# Editing a nanobody against cellulose synthase

The target is cellulose synthase, represented by this sequence: MSKQKLTILQVVPRGGISKRTNQPWEIHTAQCVLEQETSEGKQILVGTINLPNALKDSAPGDYLAEFALQQSMEGKLEPRIVSLVPFGRPTAKPAANANA

The starting nanobody, numbered sequentially along its chain, is: QVQLQESGGGLVQAGGSLRLSCTTSGFTSVINVVSWFRQAPGEEREFVGAIRRSDGSTDYADSVKGRFTISRDNAKNTFYLQMNSLKTEDTAVYYCAASDHDLLPGDEPEWYTYWGQGTQVTVSS

Here is the predicted structure of the unmutated complex.
């Protein structure tokens, strides 16, 4: 269970209407910035990740994200978000939780 | 974390029957729809059918309607694909997949978050 800094820029719904069932389907993709610590220092990744349905209403902002690996359709291990904890303030100091 | 494990594949003669199992484990309360897909060599993965956990409703691809039935055993956290009147064209690797959305989906793989590793079904003439 690792936690990493994840900034959600926006959550974009994607989907359509199934021709077989005539029912709508929808998934939610977060456009995001991930901060990773590597042996070469901090690295910034920009990309997308699908949100669990329970987290589909996540607001844009900074989070501590917890990931788990999940087997993809192709059999590859891919990260999946299991939790998002809102993180910090506009300042460099997260002292708000201590002073609240 | 959700894990899916297929079992029950094997060799069967045309006209025969086979039952596949998809055992679910981990945080299974998030599973709302379970489906079966299949893939023959050199082809794209094909939707076979799905079951909605909340009301047990099912949907099937036209190619398998009347021959295949999806069911579940809640006590065992297991979903089944009963395959009857098998044809050589049913030969494929069969995968179970699960979604945390509570609607019956179309044939879009992106709808499904969780996938098993597959089990081979071979139907001989």
């Amino acid at each position: 269970m690792s936690k990493q800094k994840l900034t959600i820029l926006q959550v974009v719904p994607r989907g359509g209407i199934s021709k077989r069932t005539n029912q709508p389907w929808e998934i939610h993709t977060a456009q995001c910035v991930l901060e990773q610590e590597t042996s070469e220092g901090k690295q910034i990744l920009v990309g997308t990740i699908n949100l669990p349905n329970a987290l589909k209403d996540s607001a844009p902002g900074d989070y501590l994200a917890e990931f788990a690996l999940q087997q993809s359709m192709e059999g590859k291990l891919e990260p999946r978000i299991v939790s998002l904890v809102p993180f910090g303030r506009p300042t460099a100091k997260p002292a708000a939780n201590a002073n609240a | 974390q959700v894990q899916l494990q297929e079992s029950g594949g094997g060799l069967v003669q045309a006209g025969g029957s086979l039952r596949l199992s998809c055992t679910t484990s981990g945080f299974t309360s998030v599973i709302n729809v379970v489906s079966w897909f299949r893939q023959a060599p050199g082809e794209e993965r094909e939707f076979v059918g799905a079951i909605r956990r909340s009301d047990g409703s099912t949907d099937y691809a036209d190619s398998v309607k009347g021959r295949f039935t999806i069911s579940r055993d809640n006590a065992k956290n297991t979903f089944y694909l009963q395959m009857n009147s098998l044809k050589t064209e049913d030969t494929a690797v069969y995968y179970c997949a699960a979604s945390d959305h509570d609607l019956l989906p179309g044939d879009e793989p992106e709808w499904y978050t969780y996938w098993g590793q597959g089990t081979q079904v071979t139907v001989s003439s």

All structures and binding effects described here are computed predictions rather than measurements.

## The CDR3 loop and target Trp25, Arg80 and Asn53

The first variant changes Trp111 to Leu and Thr113 to Gln in the binder's CDR3 loop, and is predicted to bind more potently than the start. Trp111 lies against target Trp25 and Glu26, while the smaller leucine keeps only the Trp25 contact, which binder Glu110 now shares. Thr113 only grazes target Gln71 and Arg80, whereas Gln113 hydrogen-bonds to Arg80 through its backbone. Either edit could be responsible. Both carry forward into the reference, the best design so far, on which each new variant is built.

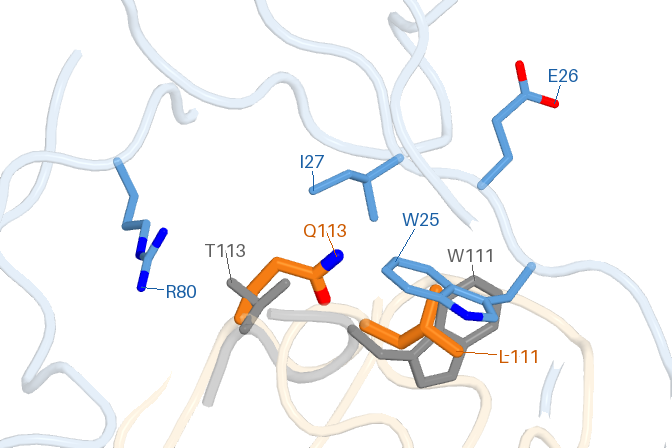
Trp111 to Leu and Thr113 to Gln, with old side chains gray, new ones orange, and target Trp25, Glu26, Ile27 and Arg80 blue. These views use one predicted model apiece and draw its polar contacts as dashes; the text counts only contacts that most of the models share.

Asp100 to Thr with Glu110 to Val is predicted to be strongly affinity-reducing. In the reference, Asp100 hydrogen-bonds to the backbone of target Asn53, and Glu110 forms a salt bridge with target Arg14. Both acids give way to uncharged, beta-branched residues, and the variant cannot be placed reliably on the target, so its new contacts are unknown.

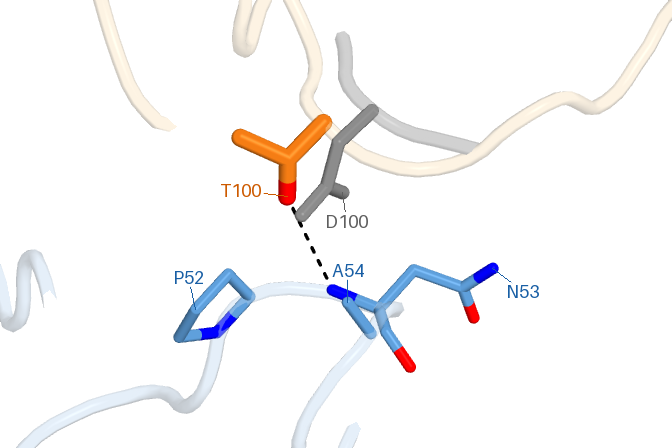
Asp100 to Thr beside target Pro52, Asn53 and Ala54.

For Asp107 to Gly with Leu111 to Gly, the prediction is poorer binding. Asp107 rests against target Arg20 and Leu111 against target Trp25. Afterwards, Gly107 has no lasting contact, and Gly111 merely brushes target Trp25 and Ile27. Lost packing and a more flexible loop plausibly outweigh a new hydrogen bond from the backbone of binder Asp100 to target Asn53.

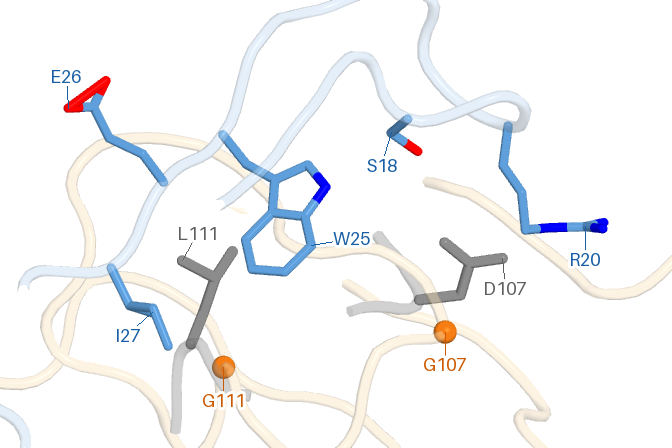
Asp107 to Gly and Leu111 to Gly near target Ser18, Arg20, Trp25 and Ile27.

Benchmarked against the reference, Asp100 to Gly alone ranks lower for predicted binding. The aspartate's packing and hydrogen bond at target Asn53 disappear, and the binder adopts a different pose, with Gly100 just reaching target Asn50. This suggests that the aspartate helps locate CDR3 against that target loop.

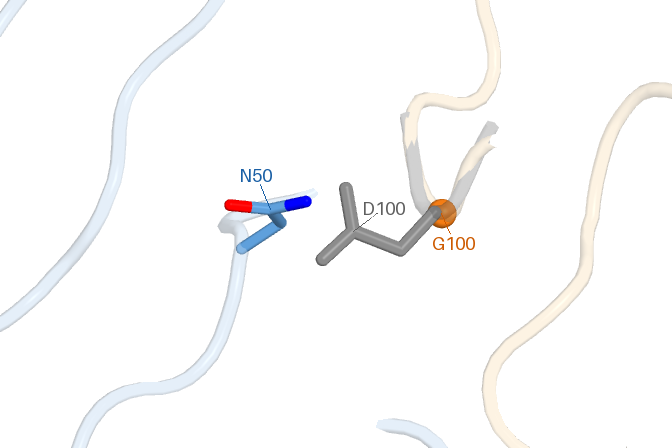
Asp100 to Gly near target Asn50, with the old binder overlaid on the variant's pose.

His101 to Gly with Glu110 to Lys is expected to leave the binder about as potent as the reference. His101 leans on target Asn53, which glycine hardly reaches. Lys110 gives up the salt bridge to target Arg14 but stays against target Trp25, and binder Asp100 gains a hydrogen bond to the backbone of target Ala54. The lost contacts appear dispensable or compensated, and the reference stays unchanged.

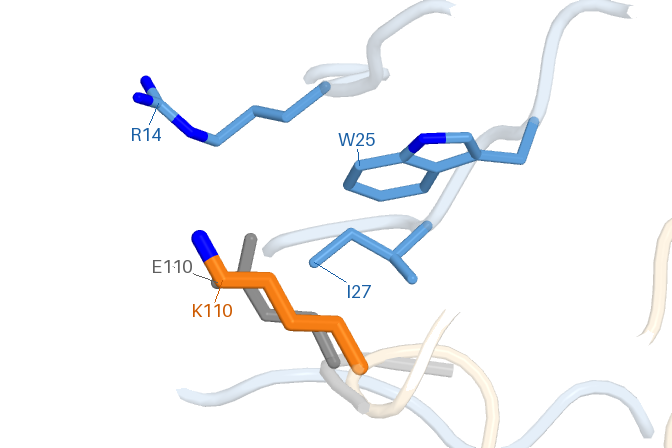
Glu110 to Lys among target Arg14, Trp25 and Ile27.

Glu108 to Asp with Glu110 to Asp is computed to be sharply affinity-reducing. Both glutamates lie against target Trp25, with Glu110 also pairing with target Arg14, but the variant has no dependable bound arrangement. Each edit keeps the charge and removes one methylene group, so reach probably matters at one or both positions. A chemically conservative edit can still be a substantial geometric change.

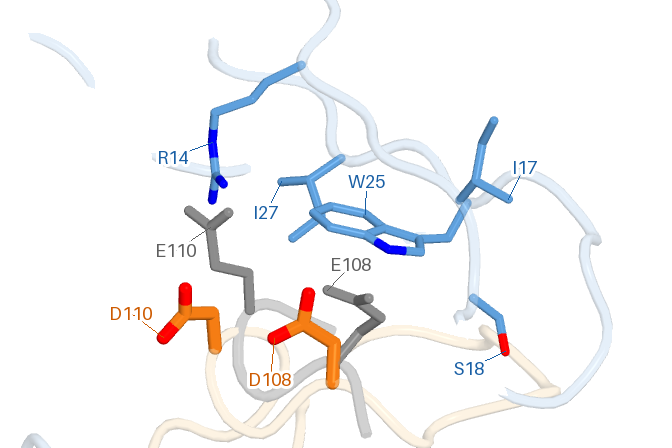
Glu108 to Asp and Glu110 to Asp beside target Arg14, Ser18, Trp25 and Ile27.

With Gly106 to Asp, predicted binding is essentially unaffected. The glycine has no persistent partner, whereas the aspartate hydrogen-bonds to target Ser18 and Thr21 and nestles against the latter. Binder Asp59, in CDR2, also gains packing against target Arg20. The cost of stripping water from a carboxylate may cancel these gains, and the edit is not kept.

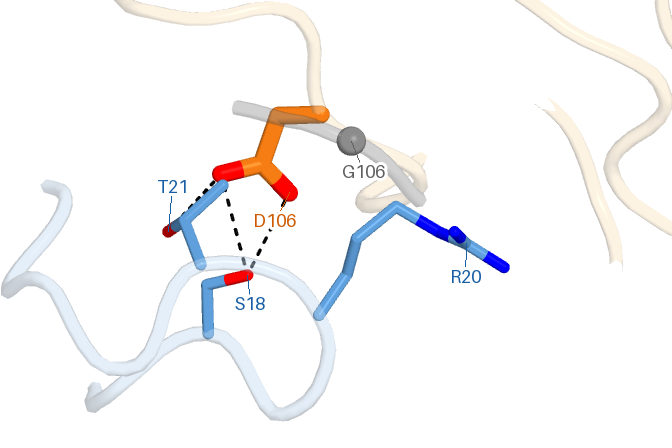
Gly106 to Asp next to target Ser18, Arg20 and Thr21.

Compared with the reference, Asp100 to Gly with Tyr114 to Phe ranks far lower for predicted binding. The original residues contact target Asn53 and Gln70, respectively, and no trustworthy complex emerges for the variant. Gly100 is already unfavorable alone, but the contacts do not explain why this pair fares worse still.

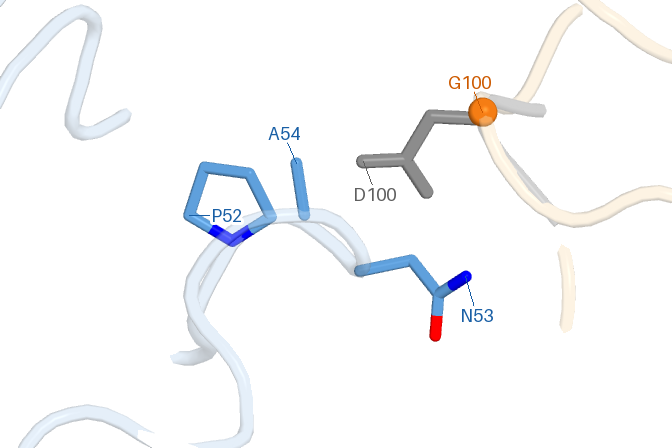
Asp100 to Gly by target Pro52, Asn53 and Ala54, with the variant overlaid on the reference pose.

Asp100 to Met with Glu108 to Val is predicted to render the binder far less potent. Methionine cannot reproduce the aspartate's hydrogen bond to target Asn53, and valine may be too short to replace the glutamate against target Trp25. These remain inferences, because the variant's placement is uncertain.

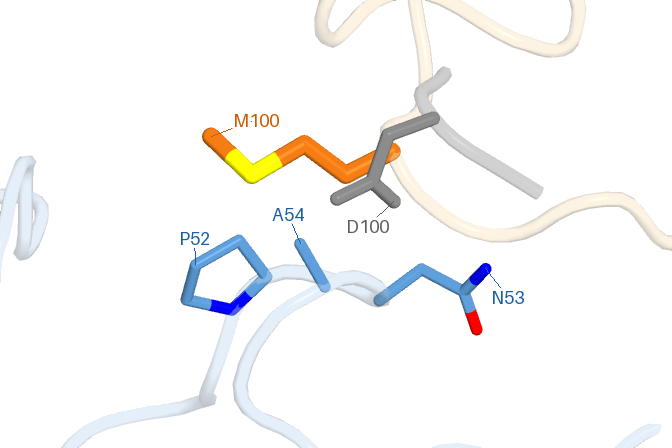
Asp100 to Met alongside target Pro52, Asn53 and Ala54.

## The middle of CDR3 and target Arg20 to Ile27

Pro105 to Gly is predicted to be affinity-enhancing. Proline only skims target Thr21, whereas the glycine backbone hydrogen-bonds to target Arg20. Nearby, binder Leu103 settles against target Trp25, and binder Glu110 against target Ile27. Proline's ring restricts the backbone, so removing it may let CDR3 fit this surface more closely. This variant becomes the reference.

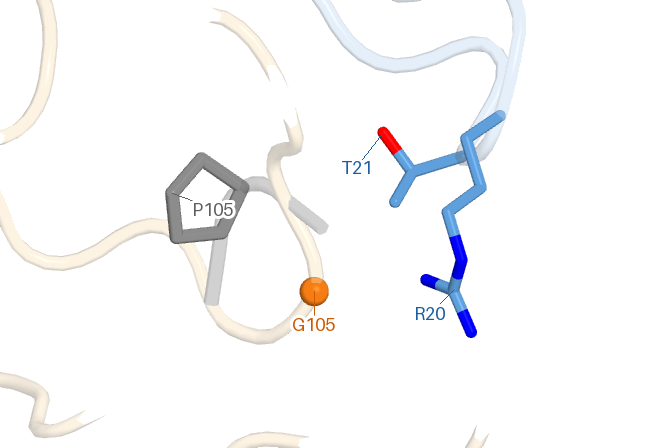
Pro105 to Gly beside target Arg20 and Thr21.

For His101 to Lys with Gly105 to Ile, the computed result is much poorer binding. In the current reference, His101 hydrogen-bonds to the backbone of target Glu26, and the Gly105 backbone bonds to target Arg20. The variant yields no reliable binding geometry. Lysine may fail to replace the histidine's bond, or beta-branched isoleucine may constrain the loop, but the two effects cannot be separated.

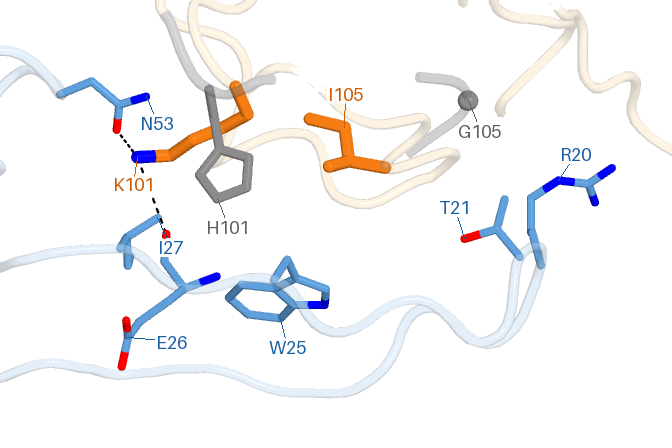
His101 to Lys and Gly105 to Ile near target Arg20, Thr21, Glu26 and Asn53.

Against the reference, Glu110 to Lys alone ranks about equally for predicted binding. The salt bridge to target Arg14 is lost, yet lysine keeps the contact with target Ile27 and adds one with target Trp25. Glutamate and lysine both carry their charge on a flexible hydrocarbon stem, whose packing may matter more here than the sign of the charge. Glu110 is retained.

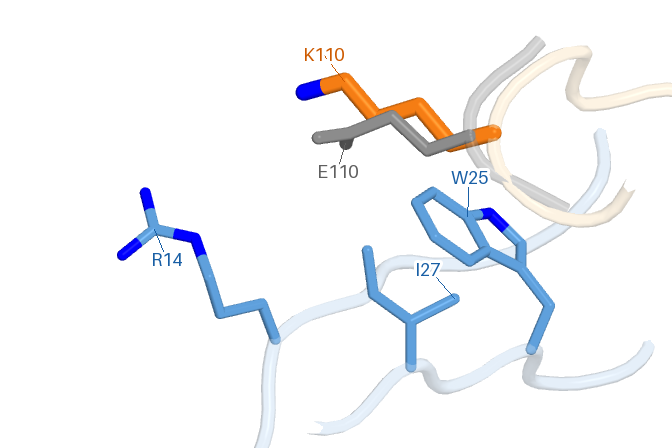
Glu110 to Lys with target Arg14, Trp25 and Ile27.

Phe27 to Trp in CDR1, together with Leu103 to Gly in CDR3, is expected to make the binder less potent. Position 27 trades contact with target Asn99 for target Val82, while position 103 loses its hold on target Trp25. Binder Gly105 also loses its backbone bond to target Arg20, although binder Asp107 gains a salt bridge there. A loosened CDR3 is a plausible cause, but the bulkier Trp27 may contribute.

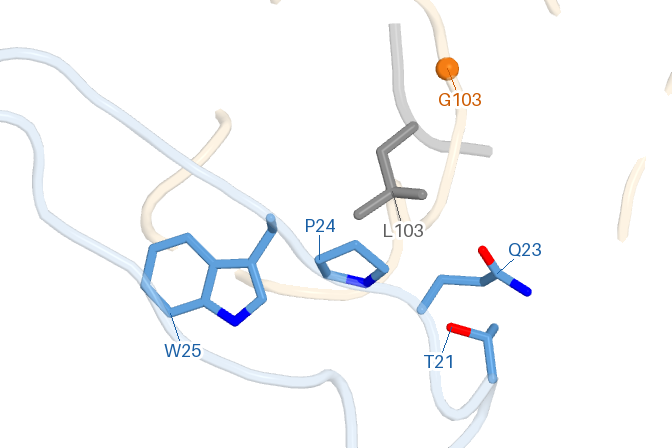
Leu103 to Gly near target Thr21, Gln23, Pro24 and Trp25.

Glu108 to Met is modelled as roughly affinity-neutral. Methionine preserves the glutamate's contact with target Trp25 and also reaches target Ser18. A long side chain without a charge therefore seems sufficient, consistent with the poor showing of the pairs containing the shorter Asp108 or Val108. The reference keeps its glutamate.

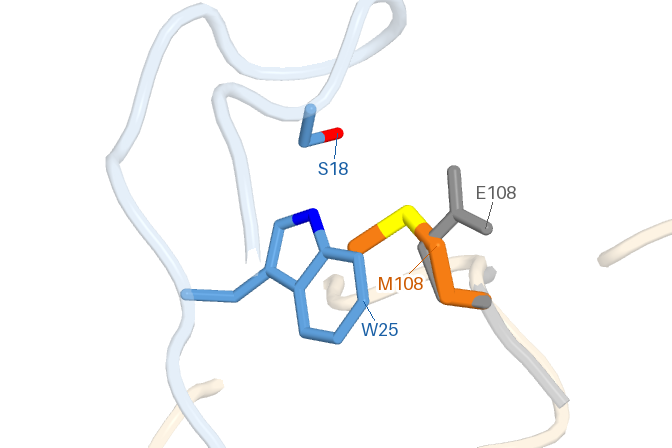
Glu108 to Met beside target Ser18 and Trp25.

## CDR3 at target Gln23, Gln70 and Arg80

Gly105 to Pro with Gln113 to Asp gives poorer predicted binding. Gln113 makes only glancing contact with target Gln70, Gln71 and Arg80 in this reference, while Asp113 forms a salt bridge with Arg80. Pro105 rests against target Thr21 and Gln23 but lacks glycine's backbone bond to target Arg20, and binder Leu103 leaves target Trp25. Restoring proline probably costs more than is gained from the salt bridge and a new bond between binder Asp100 and the target Ala54 backbone, though Asp113 is not tested alone.

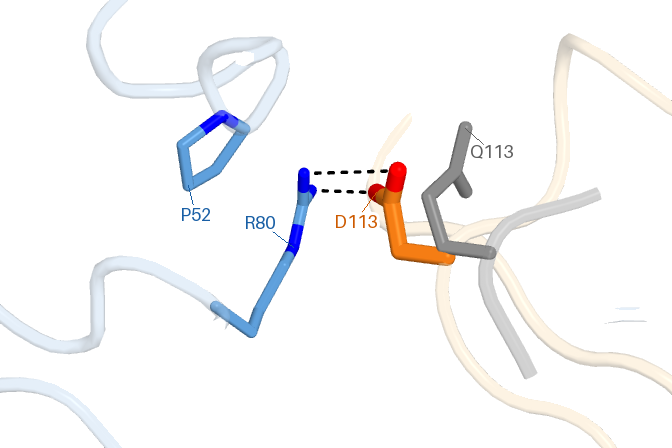
Gln113 to Asp next to target Pro52 and Arg80.

Set beside the reference, Leu103 to Phe with Gln113 to His ranks about the same for predicted binding. Phenylalanine extends the leucine's contact with target Trp25 to target Ser18, Gln23 and Pro24. His113 turns a faint contact with target Arg80 into packing and a hydrogen bond, and binder His101 meets target Ile27. The contacts do not explain the lack of improvement, and neither edit is kept.

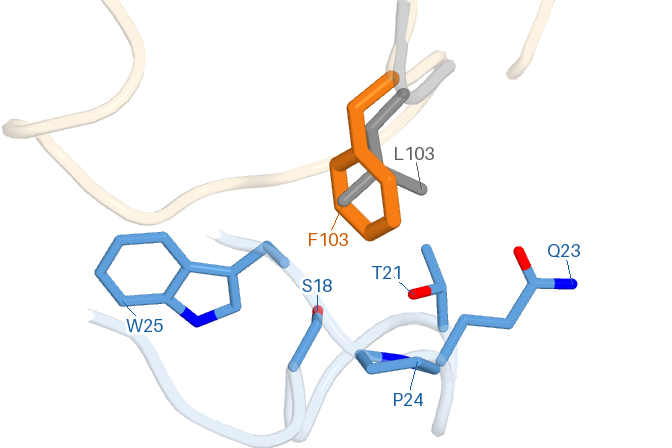
Leu103 to Phe among target Ser18, Thr21, Gln23, Pro24 and Trp25.

Gly105 to Lys with Tyr114 to Phe is predicted to render the binder far more potent than the reference. The backbone hydrogen bond at position 105 moves from target Arg20 to Thr21, and the lysine lies along target Thr21 and Gln23. Binder Asp107 exchanges packing against target Arg20 for a salt bridge with it. Phe114, lacking tyrosine's hydroxyl, keeps the contact with target Gln70 and adds target Arg80. A closer fit at both sites may explain the gain, although neither edit is isolated. Both carry forward.

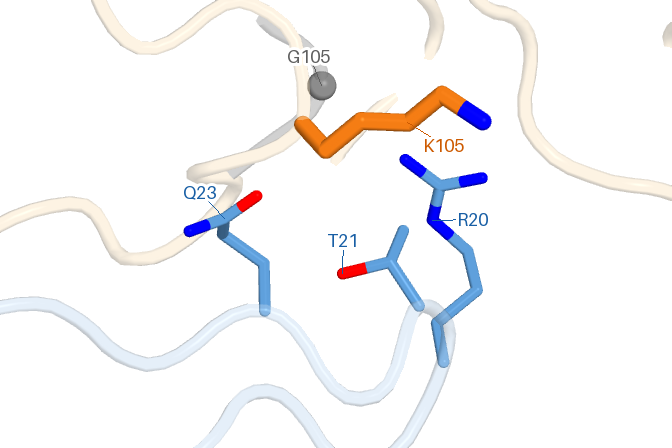
Gly105 to Lys beside target Arg20, Thr21 and Gln23.

## The whole interface

This last variant is the best overall and ranks far above the start for predicted binding. It differs from the start by carrying Lys105, Leu111, Gln113 and Phe114.

Its sequence is: QVQLQESGGGLVQAGGSLRLSCTTSGFTSVINVVSWFRQAPGEEREFVGAIRRSDGSTDYADSVKGRFTISRDNAKNTFYLQMNSLKTEDTAVYYCAASDHDLLKGDEPELYQFWGQGTQVTVSS

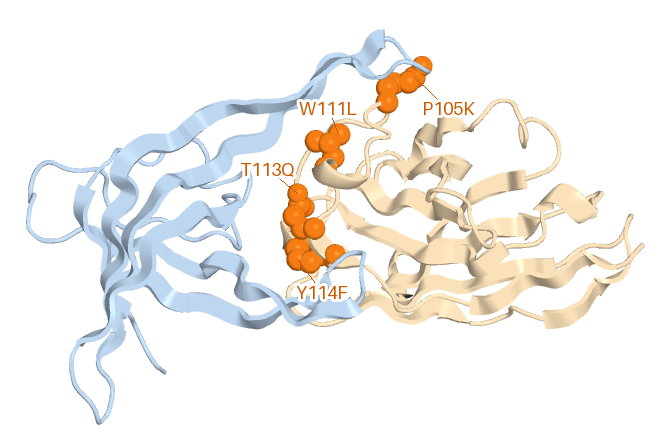
The final complex, with the target pale blue, the binder pale orange, and side chains that differ from the start as orange spheres.

The predictions favor a binder whose CDR3 engages three parts of the target. At target Asn53, they favor the short carboxylate of binder Asp100, which bonds to the backbone there and, in the final design, also pairs with target Arg80. Around target Trp25, they favor side chains with enough reach to pack: leucine at binder position 111, leucine or phenylalanine at 103, and long, flexible residues at 108 and 110, where negative charge appears optional. Along target Arg20 to Gln23, they favor a residue at binder position 105 that makes a backbone hydrogen bond, with lysine doing best when paired with Phe114 against target Gln70 and Arg80.

Binder residues outside CDR3 support this arrangement, though no variant tests them. Phe47, Asp59 and Tyr60 meet target Arg20, while the binder's Val2, Arg45, Trp115 and Gly116 line target Gln70 to Met73.

The predictions disfavor replacing binder Asp100 or having proline at 105. On the less certain evidence of paired edits, they also disfavor shortening 108 and 110, reducing 103, 107 or 111 to glycine, and combining Lys101 with Ile105. Extra contacts alone do not ensure better predicted binding, so each edit is best judged by how the whole loop sits afterwards.